The target is large ribosomal subunit protein uL11 from Thermoplasma volcanium.

Target sequence: MAQSVKTMVEGGKATTGPPIGPALGPLGLNVAQVVKEINEKTKEFQGMQVPVTVTVIDPETKKYEITVGVPPTSALLKKELGLEKGASKKKEAVAGNATLEQIKNVAIKKMPSMLAKDLKSAVLEVLGTCVAMGINVEGKDPKEVQKLIKSGQIKIEQ

Starting nanobody, numbered sequentially along the chain: QVQLVESGGGLVQAGGSLRLSCAASGIRIIYSNLAWYRQDPGKQRALVARIRLGGRPNYDDSVKGRFTISRDNAKNTVHLQMNSLKPEDTAVYYCNAKNLLTRTDYWGQGTQVTVSS

The predicted pose of the binder on its target:
């Protein structure tokens, strides 16, 4: 039965400290090498918390597998809108308003982890997260934007 | 600088197989629609196979069942497995990536596939 360590890392900035080091060191894995691979696989998510799972395939041979998730849609939205700590605040970003292009960008980045089969469906899913977060889209209620997309009044081309 | 480089073309007898590869640099194909096109002399490029982001492969009728497009996001490559090749498959084959984040089409230089009788 495979053992695994699940954690959140800041993209590109994983360290050998807790929880990775203490979980894997006693198993005899090369913690420094594992962290190096995590950072190579997560560097595109710099500035975001990224889910990472390290699975020990065979403790005898010290084989392991690293699985990198896509950040939560809420984190991608915050990054896209500049709502994270340290970002320059813009009035429209602070008020929780996104452009349709920003929504598309989040959807594209999330699609590898979604069941959605096309960009239109992925955008509708991201708009659902905007409802939960209180983020308007093009100055409108995201539910209204969803209706406009479903009716064809707003076209999402892929 | 974005670059797509095709390889794996060449001369093969009818009934044979080839595997075309397209290595991308400067973009990540995980966010791209990917395709293979062919071009005959004096004609426009024609779609052979496509795999859209999140979608299933789609094929021209003339190659369905014989060709398989696949993507390897980890290696940043796209492939075209060409089985049961016919002389009619002779053409220059081009790799295409439409990156949805940059909204830009990228093309490789092409690789020649020649199928002899």
């Amino acid at each position: 039965m495979a053992q695994s360590v699940k954690t959140m890392v800041e993209g590109g900035k994983a360290t050998t400290g807790p929880p990775i080091g203490p979980a894997l060191g006693p198993l005899g894995l090369n913690v420094a090498q594992v962290v190096k691979e995590i950072n190579e696989k997560t560097k595109e998510f710099q500035g975001m918390q990224v889910p990472v799972t390290v699975t020990v395939i065979d403790p005898e041979t010290k084989k392991y597998e690293i699985t990198v998730g896509v950040p939560p849609t809420s984190a991608l939205l915050k990054k896209e809108l500049g709502l994270e700590k340290g970002a320059s605040k813009k009035k429209e970003a602070v008020a929780g308003n996104a452009t349709l292009e920003q929504i598309k960008n989040v959807a594209i980045k999330k699609m590898p982890s979604m069941l959605a089969k096309d960009l239109k469906s992925a955008v509708l899913e991201v708009l659902g997260t905007c409802v939960a977060m209180g983020i308007n889209v093009e100055g409108k209620d995201p539910k209204e934007v969803q209706k406009l997309i479903k009716s064809g009044q707003i076209k999402i081309e892929q | 600088q974005v670059q797509l480089v095709e390889s794996g073309g060449g001369l093969v007898q009818a009934g044979g197989s080839l595997r075309l590869s397209c290595a991308a640099s400067g973009i990540r194909i995980i966010y791209s629609n990917l395709a293979w096109y062919r071009q005959d002399p004096g004609k426009q490029r024609a779609l052979v196979a496509r795999i859209r982001l999140g979608g299933r492969p789609n094929y021209d009728d003339s190659v369905k069942g014989r060709f398989t497009i696949s993507r390897d996001n980890a290696k940043n490559t796209v492939h075209l497995q060409m089985n049961s090749l016919k002389p009619e498959d002779t053409a220059v084959y081009y790799c295409n990536a439409k990156n949805l984040l940059t909204r830009t089409d990228y093309w490789g230089q092409g690789t020649q596939v020649t199928v002899s009788s």

All structures and binding outcomes here are predicted by computation, and none has been measured.

## Mutant 1: positions 52, 57 and 103

Putting tyrosine in place of Arg52, alanine in place of Pro57 and lysine in place of Arg103 is predicted to be neutral. Binder residues 52 and 53 lose their hydrogen bonds to the target's Gln158, but Tyr52 rests against it and Leu53 gains contact with target Ile108. Lys103 keeps the salt bridge to target Glu101 while dropping the hydrogen bond to Asn105, and position 57 stays off the target. The starting design remains the current lead.

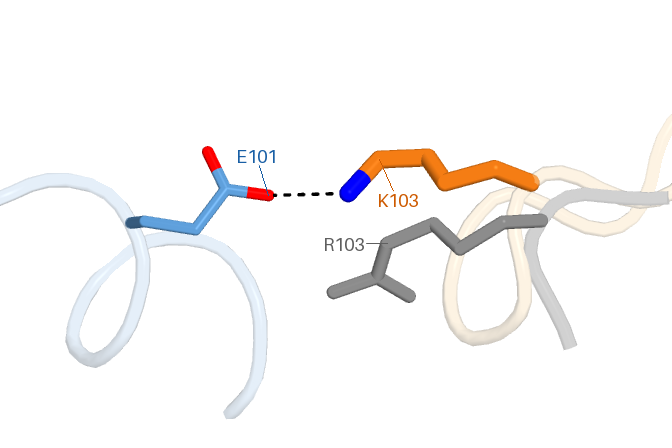
Lysine in place of Arg103 near target Glu101, with the old binder laid onto the new pose (old side chain gray, new orange, target residues blue). Here and below, any dashes link polar atoms that lie close in one sampled model; the text goes by what most predictions agree on, which may be fewer bonds.

## Mutant 2: positions 54, 100 and 101

Asparagine in place of Gly54, glycine in place of Leu100 and proline in place of Leu101 give a large predicted loss. No reliable binding mode emerges. In the current lead, both CDR3 leucines lie against the target's Ile108, so losing that nonpolar cover is a plausible cause, though the CDR2 replacement may contribute.

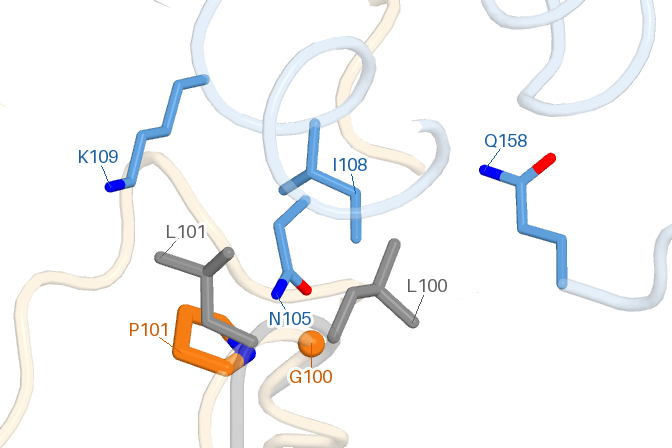
Proline in place of Leu101 and glycine in place of Leu100, laid onto the earlier pose by target Asn105, Ile108, Lys109 and Gln158.

## Mutant 3: position 53

With methionine in place of Leu53, the modelled interface improves. This CDR2 residue keeps its contact with target Met111 and its backbone hydrogen bond to Gln158, and now reaches Ile108 too. The longer, unbranched side chain probably fits more easily across this hydrophobic stretch of helix. This mutant becomes the current lead.

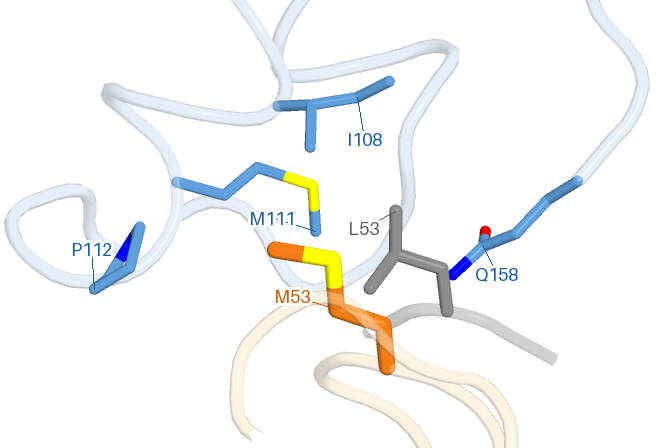
Methionine in place of Leu53, with target Ile108, Met111, Pro112 and Gln158.

## Mutant 4: positions 28, 31 and 103

Serine in place of Arg28, arginine in place of Tyr31 and lysine in place of Arg103 are together predicted to be beneficial. The salt bridge to target Glu44 passes from position 28 to position 31 within CDR1. Arg31 keeps the tyrosine's packing against Glu44, Ile108, Lys109 and Pro112, adds Phe45, and hydrogen bonds to the backbone of Ile108 and Lys109. Arginine suits such a site, with a greasy stem and a charged tip that donates hydrogen bonds.

Ser28 still touches target Lys41, although the hydrogen bonds to it from binder positions 28 and 74 disappear. Lys103 holds target Glu101 but not Asn105, while the binder's Leu101 gains Glu44 and Asn105. Arg31 looks the likeliest contributor, but this mutant cannot isolate it. All three replacements enter the current lead.

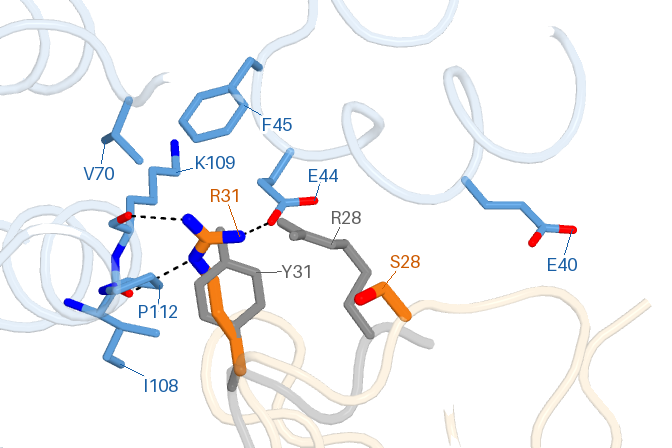
Arginine in place of Tyr31 and serine in place of Arg28, with target residues including Glu44, Phe45, Ile108, Lys109 and Pro112.

## Mutant 5: position 52

Tyrosine in place of Arg52, on its own, is predicted to be harmless, with no clear gain. The ring stays against target Gln158, while the hydrogen bonds from binder positions 52 and 53 to that residue vanish. Those bonds appear dispensable, perhaps because Gln158 is the chain's last residue and likely mobile. The current lead keeps arginine.

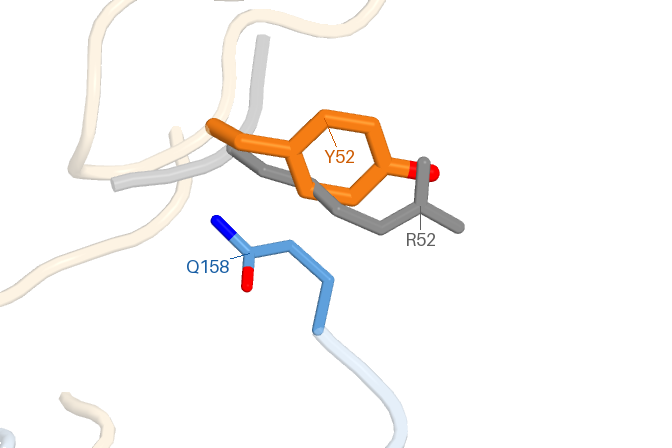
Tyrosine in place of Arg52 beside target Gln158.

## Mutant 6: positions 27, 31, 100 and 101

Glutamate in place of Ile27, tyrosine in place of Arg31, serine in place of Leu100 and lysine in place of Leu101 are predicted to be strongly deleterious. The complex cannot be modelled with confidence. Arg31's charge is gone, and both CDR3 leucines turn polar, with one becoming a lysine where it could repel target Lys109. Any of these might explain the result.

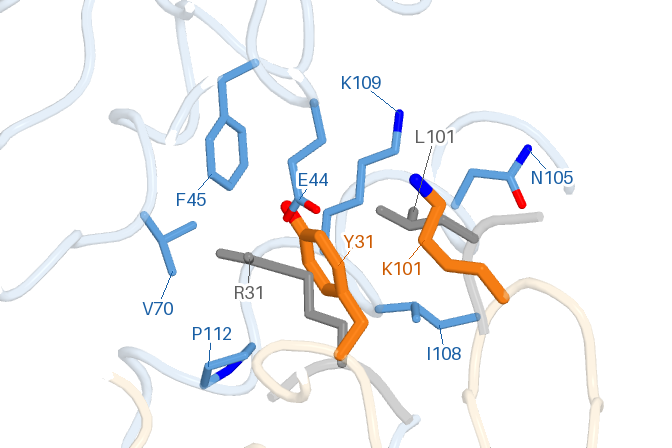
Tyrosine in place of Arg31 and lysine in place of Leu101, with target residues including Glu44, Asn105, Ile108 and Lys109.

## Mutant 7: positions 30, 33, 52 and 55

The modelled interface deteriorates sharply with methionine in place of Ile30, proline in place of Asn33, phenylalanine in place of Arg52 and arginine in place of Gly55. No dependable pose remains. Ile30 normally sits on target Pro112, whereas Asn33 and Gly55 make little or no contact. Adding a proline or removing a glycine may distort the loops, but the contacts identify no single cause.

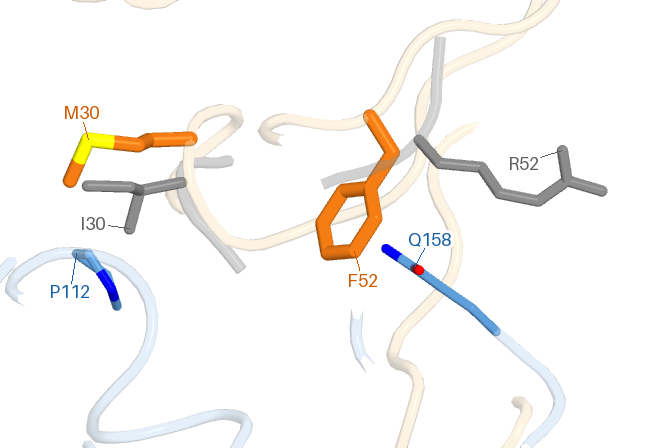
Methionine in place of Ile30 and phenylalanine in place of Arg52, laid onto the earlier pose by target Pro112 and Gln158.

## Mutant 8: positions 26, 52, 100 and 101

Arginine in place of Gly26, tyrosine in place of Arg52, isoleucine in place of Leu100 and asparagine in place of Leu101 bring a large predicted loss. The binder's placement becomes uncertain. Tyr52 is tolerated alone, which points to the others. Asparagine is a poor stand-in for Leu101, which nestles among target Glu44, Asn105, Ile108 and Lys109, and Arg26 brings positive charge to where the glycine backbone bonds with target Lys43.

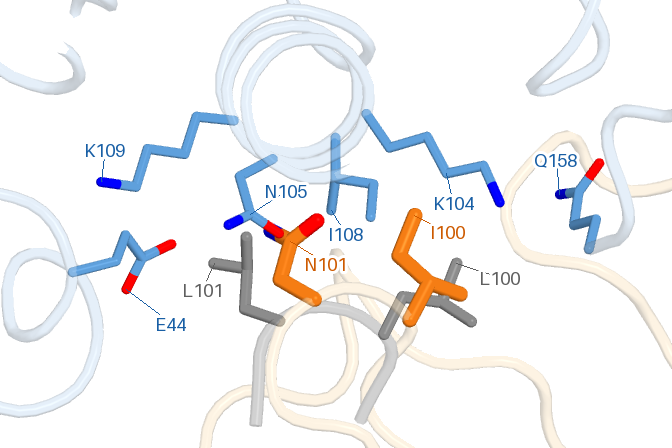
Asparagine in place of Leu101 and isoleucine in place of Leu100, laid onto the earlier pose near target Glu44, Asn105, Ile108 and Lys109.

## Mutant 9: positions 26, 31, 100 and 101

Glutamate in place of Gly26, glutamine in place of Arg31, isoleucine in place of Leu100 and alanine in place of Leu101 are predicted to be very harmful. Modelling finds no convincing complex. Glutamine cannot form a salt bridge with target Glu44, and alanine offers little of leucine's bulk, so CDR1 and CDR3 probably both lose their hold on the same patch.

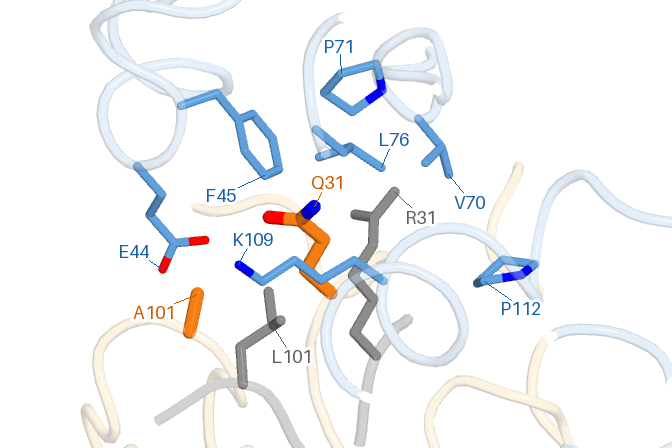
Glutamine in place of Arg31 and alanine in place of Leu101, with target residues including Glu44, Phe45, Lys109 and Pro112.

## Mutant 10: position 57

Threonine in place of Pro57 is predicted to be neutral. Neither residue makes lasting contact with the target, so this CDR2 position seems to have some freedom. The current lead is unchanged.

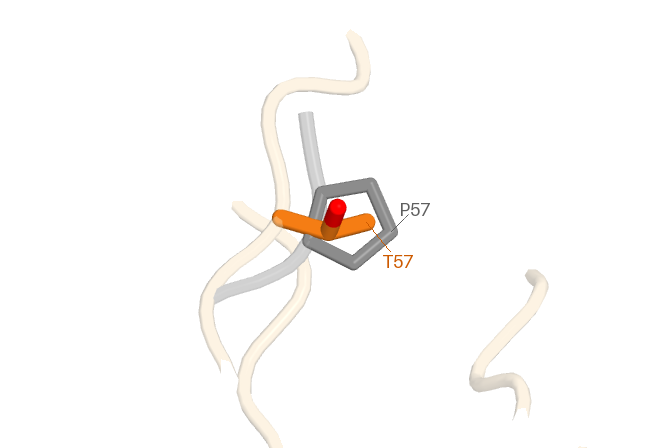
Threonine in place of Pro57, with no target residue near enough to draw.

## Mutant 11: positions 28, 31 and 53

A large predicted loss follows from phenylalanine in place of Ser28, tyrosine in place of Arg31 and isoleucine in place of Met53. No trustworthy pose is found. Tyr31 works in the starting design, but there Arg28 pairs with target Glu44, and here neither position is charged. Branched isoleucine may also fit less well than methionine across target Ile108, Met111 and Pro112.

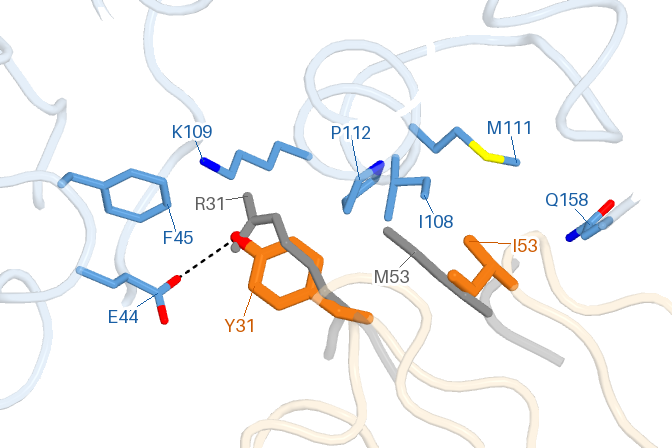
Tyrosine in place of Arg31 and isoleucine in place of Met53, with target residues including Glu44, Ile108, Met111 and Pro112.

## Mutant 12: positions 31, 52, 53 and 58

With tyrosine in place of Arg31, tyrosine in place of Arg52, leucine in place of Met53 and threonine in place of Asn58, the modelled interface deteriorates greatly. Tyr31 still touches target Glu44, Ile108 and Lys109, but lacks arginine's salt bridge, backbone hydrogen bonds and reach to Phase45 and Pro112. Leu53 also falls short of Pro112, and the binder's hydrogen bonds to Lys43 and Gln158 go. Since Tyr52 is harmless alone and Thr58 is off the interface, the reversions at 31 and 53 are the likely cause.

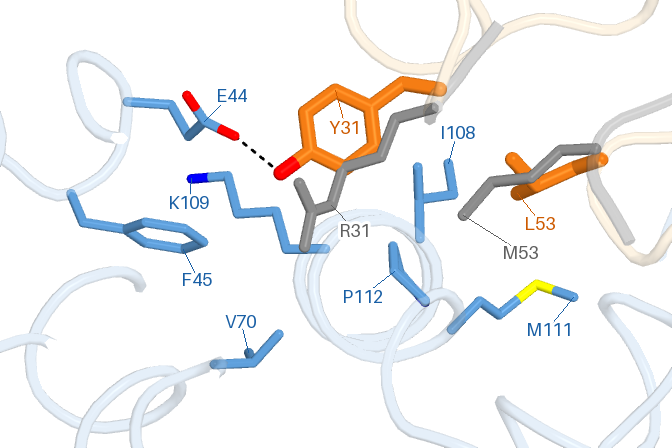
Tyrosine in place of Arg31 and leucine in place of Met53, with target residues including Glu44, Phe45, Met111 and Pro112.

## Mutant 13: positions 27, 28, 52 and 103

Valine in place of Ile27, asparagine in place of Ser28, glutamine in place of Arg52 and glycine in place of Lys103 are predicted to be deleterious. Positions 27 and 28 lose touch with target Lys43 and Lys41, Gln52 meets Gln158 without a hydrogen bond, and Gly103 cannot pair with target Glu101. The decline is milder than in mutant 12, perhaps because these contacts lie at the rim.

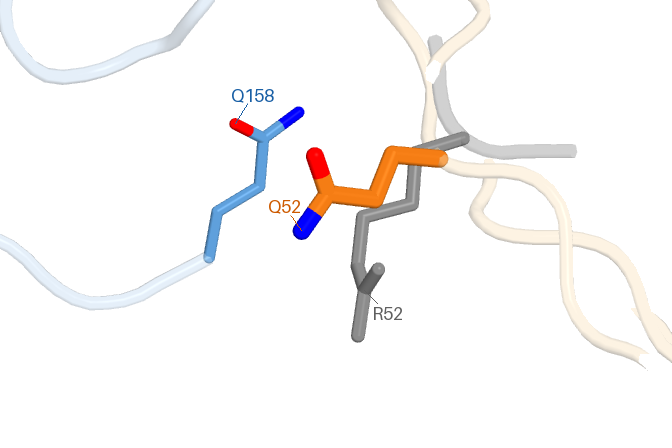
Glutamine in place of Arg52 beside target Gln158.

## Mutant 14: position 31

Glutamine in place of Arg31, with nothing else changed, gives a large predicted loss. The binder no longer settles into a credible pose, showing how much the current lead depends on this residue. Glutamine can donate hydrogen bonds but is shorter and uncharged, so it presumably cannot link target Glu44 to the backbone of Ile108 and Lys109.

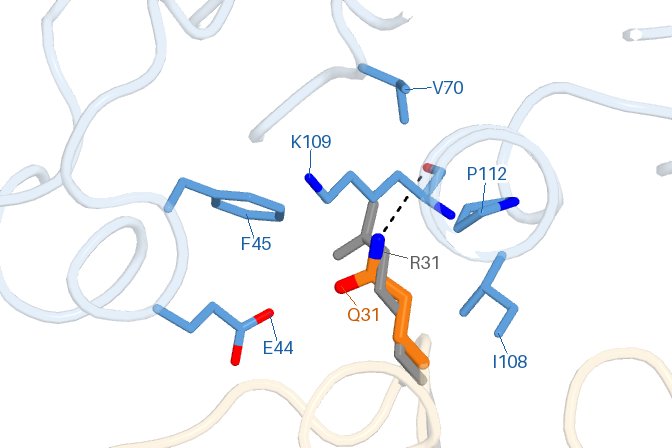
Glutamine in place of Arg31, with target residues including Glu44, Phe45, Ile108, Lys109 and Pro112.

## Mutant 15: positions 52, 58, 98 and 102

Tyrosine in place of Arg52, threonine in place of Asn58, arginine in place of Lys98 and serine in place of Thr102 are predicted to be helpful. As in mutant 5, Tyr52 leans on target Gln158 and the hydrogen bonds there are lost. The other three positions have no persistent target contact before or after, so the contacts do not explain the gain, though an effect on loop shape is possible. All four are carried into the current lead.

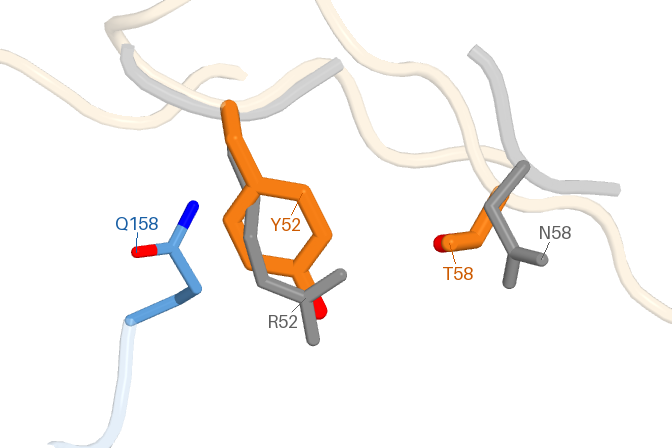
Tyrosine in place of Arg52 and threonine in place of Asn58, with target Gln158.

## Mutant 16: positions 26, 27, 54 and 100

Leucine in place of Gly26, valine in place of Ile27, glutamate in place of Gly54 and isoleucine in place of Leu100 are predicted to be very harmful. Leu26 touches target Lys36, the backbone hydrogen bond to Glu40 passes from position 26 to Val27, and Ile100 still meets Ile108. The binder's Glu54 and Asn33 gain hydrogen bonds to Gln158. However, Tyr52 leaves Gln158, Leu101 leaves Glu44, and Lys103 loses its salt bridge to target Glu101. Filling the two glycine positions may shift the binder, at a cost the new bonds do not repay.

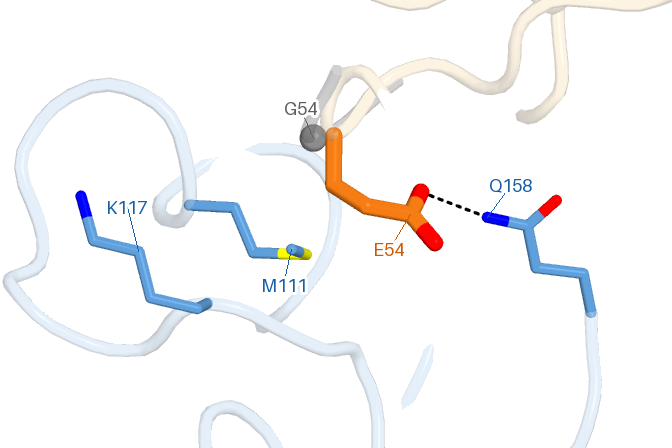
Glutamate in place of Gly54, with target Met111, Lys117 and Gln158.

## The overall best design

Mutant 15 is the best, with a confidently modelled interface and a large predicted gain over the start. Its replacements are Ser28, Arg31, Tyr52, Met53, Thr58, Arg98, Ser102 and Lys103.

Final sequence: QVQLVESGGGLVQAGGSLRLSCAASGISIIRSNLAWYRQDPGKQRALVARIYMGGRPTYDDSVKGRFTISRDNAKNTVHLQMNSLKPEDTAVYYCNARNLLSKTDYWGQGTQVTVSS

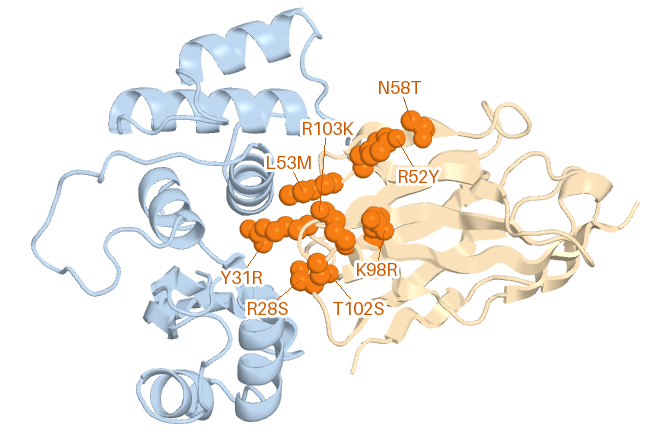
The final complex, with the target pale blue, the binder pale orange and side chains that differ from the start as orange spheres.

## What this target wants

The predictions favor a binder that covers the target's helical patch of Ile108, Lys109, Met111 and Pro112 and reaches across to Glu44. The best evidence is for arginine at binder position 31 and methionine at 53. In the final model, Arg31 keeps its backbone hydrogen bonds to Ile108 and Lys109 but only packs against Glu44, so its reach and hydrogen bonding may matter as much as its charge.

Nonpolar Ile30, Leu100 and Leu101 complete the core, and a positive side chain at 103 pairs with target Glu101, although these positions are only tested in combinations. Position 52 accepts arginine or tyrosine, and a small serine serves at 28 alongside Arg31.

The predictions argue against replacing Arg31, shrinking the CDR3 leucines or making them polar, and, more tentatively, adding side chains at Gly26 or Gly54. Extra hydrogen bonds to the target's terminal Gln158 appear to be worth little.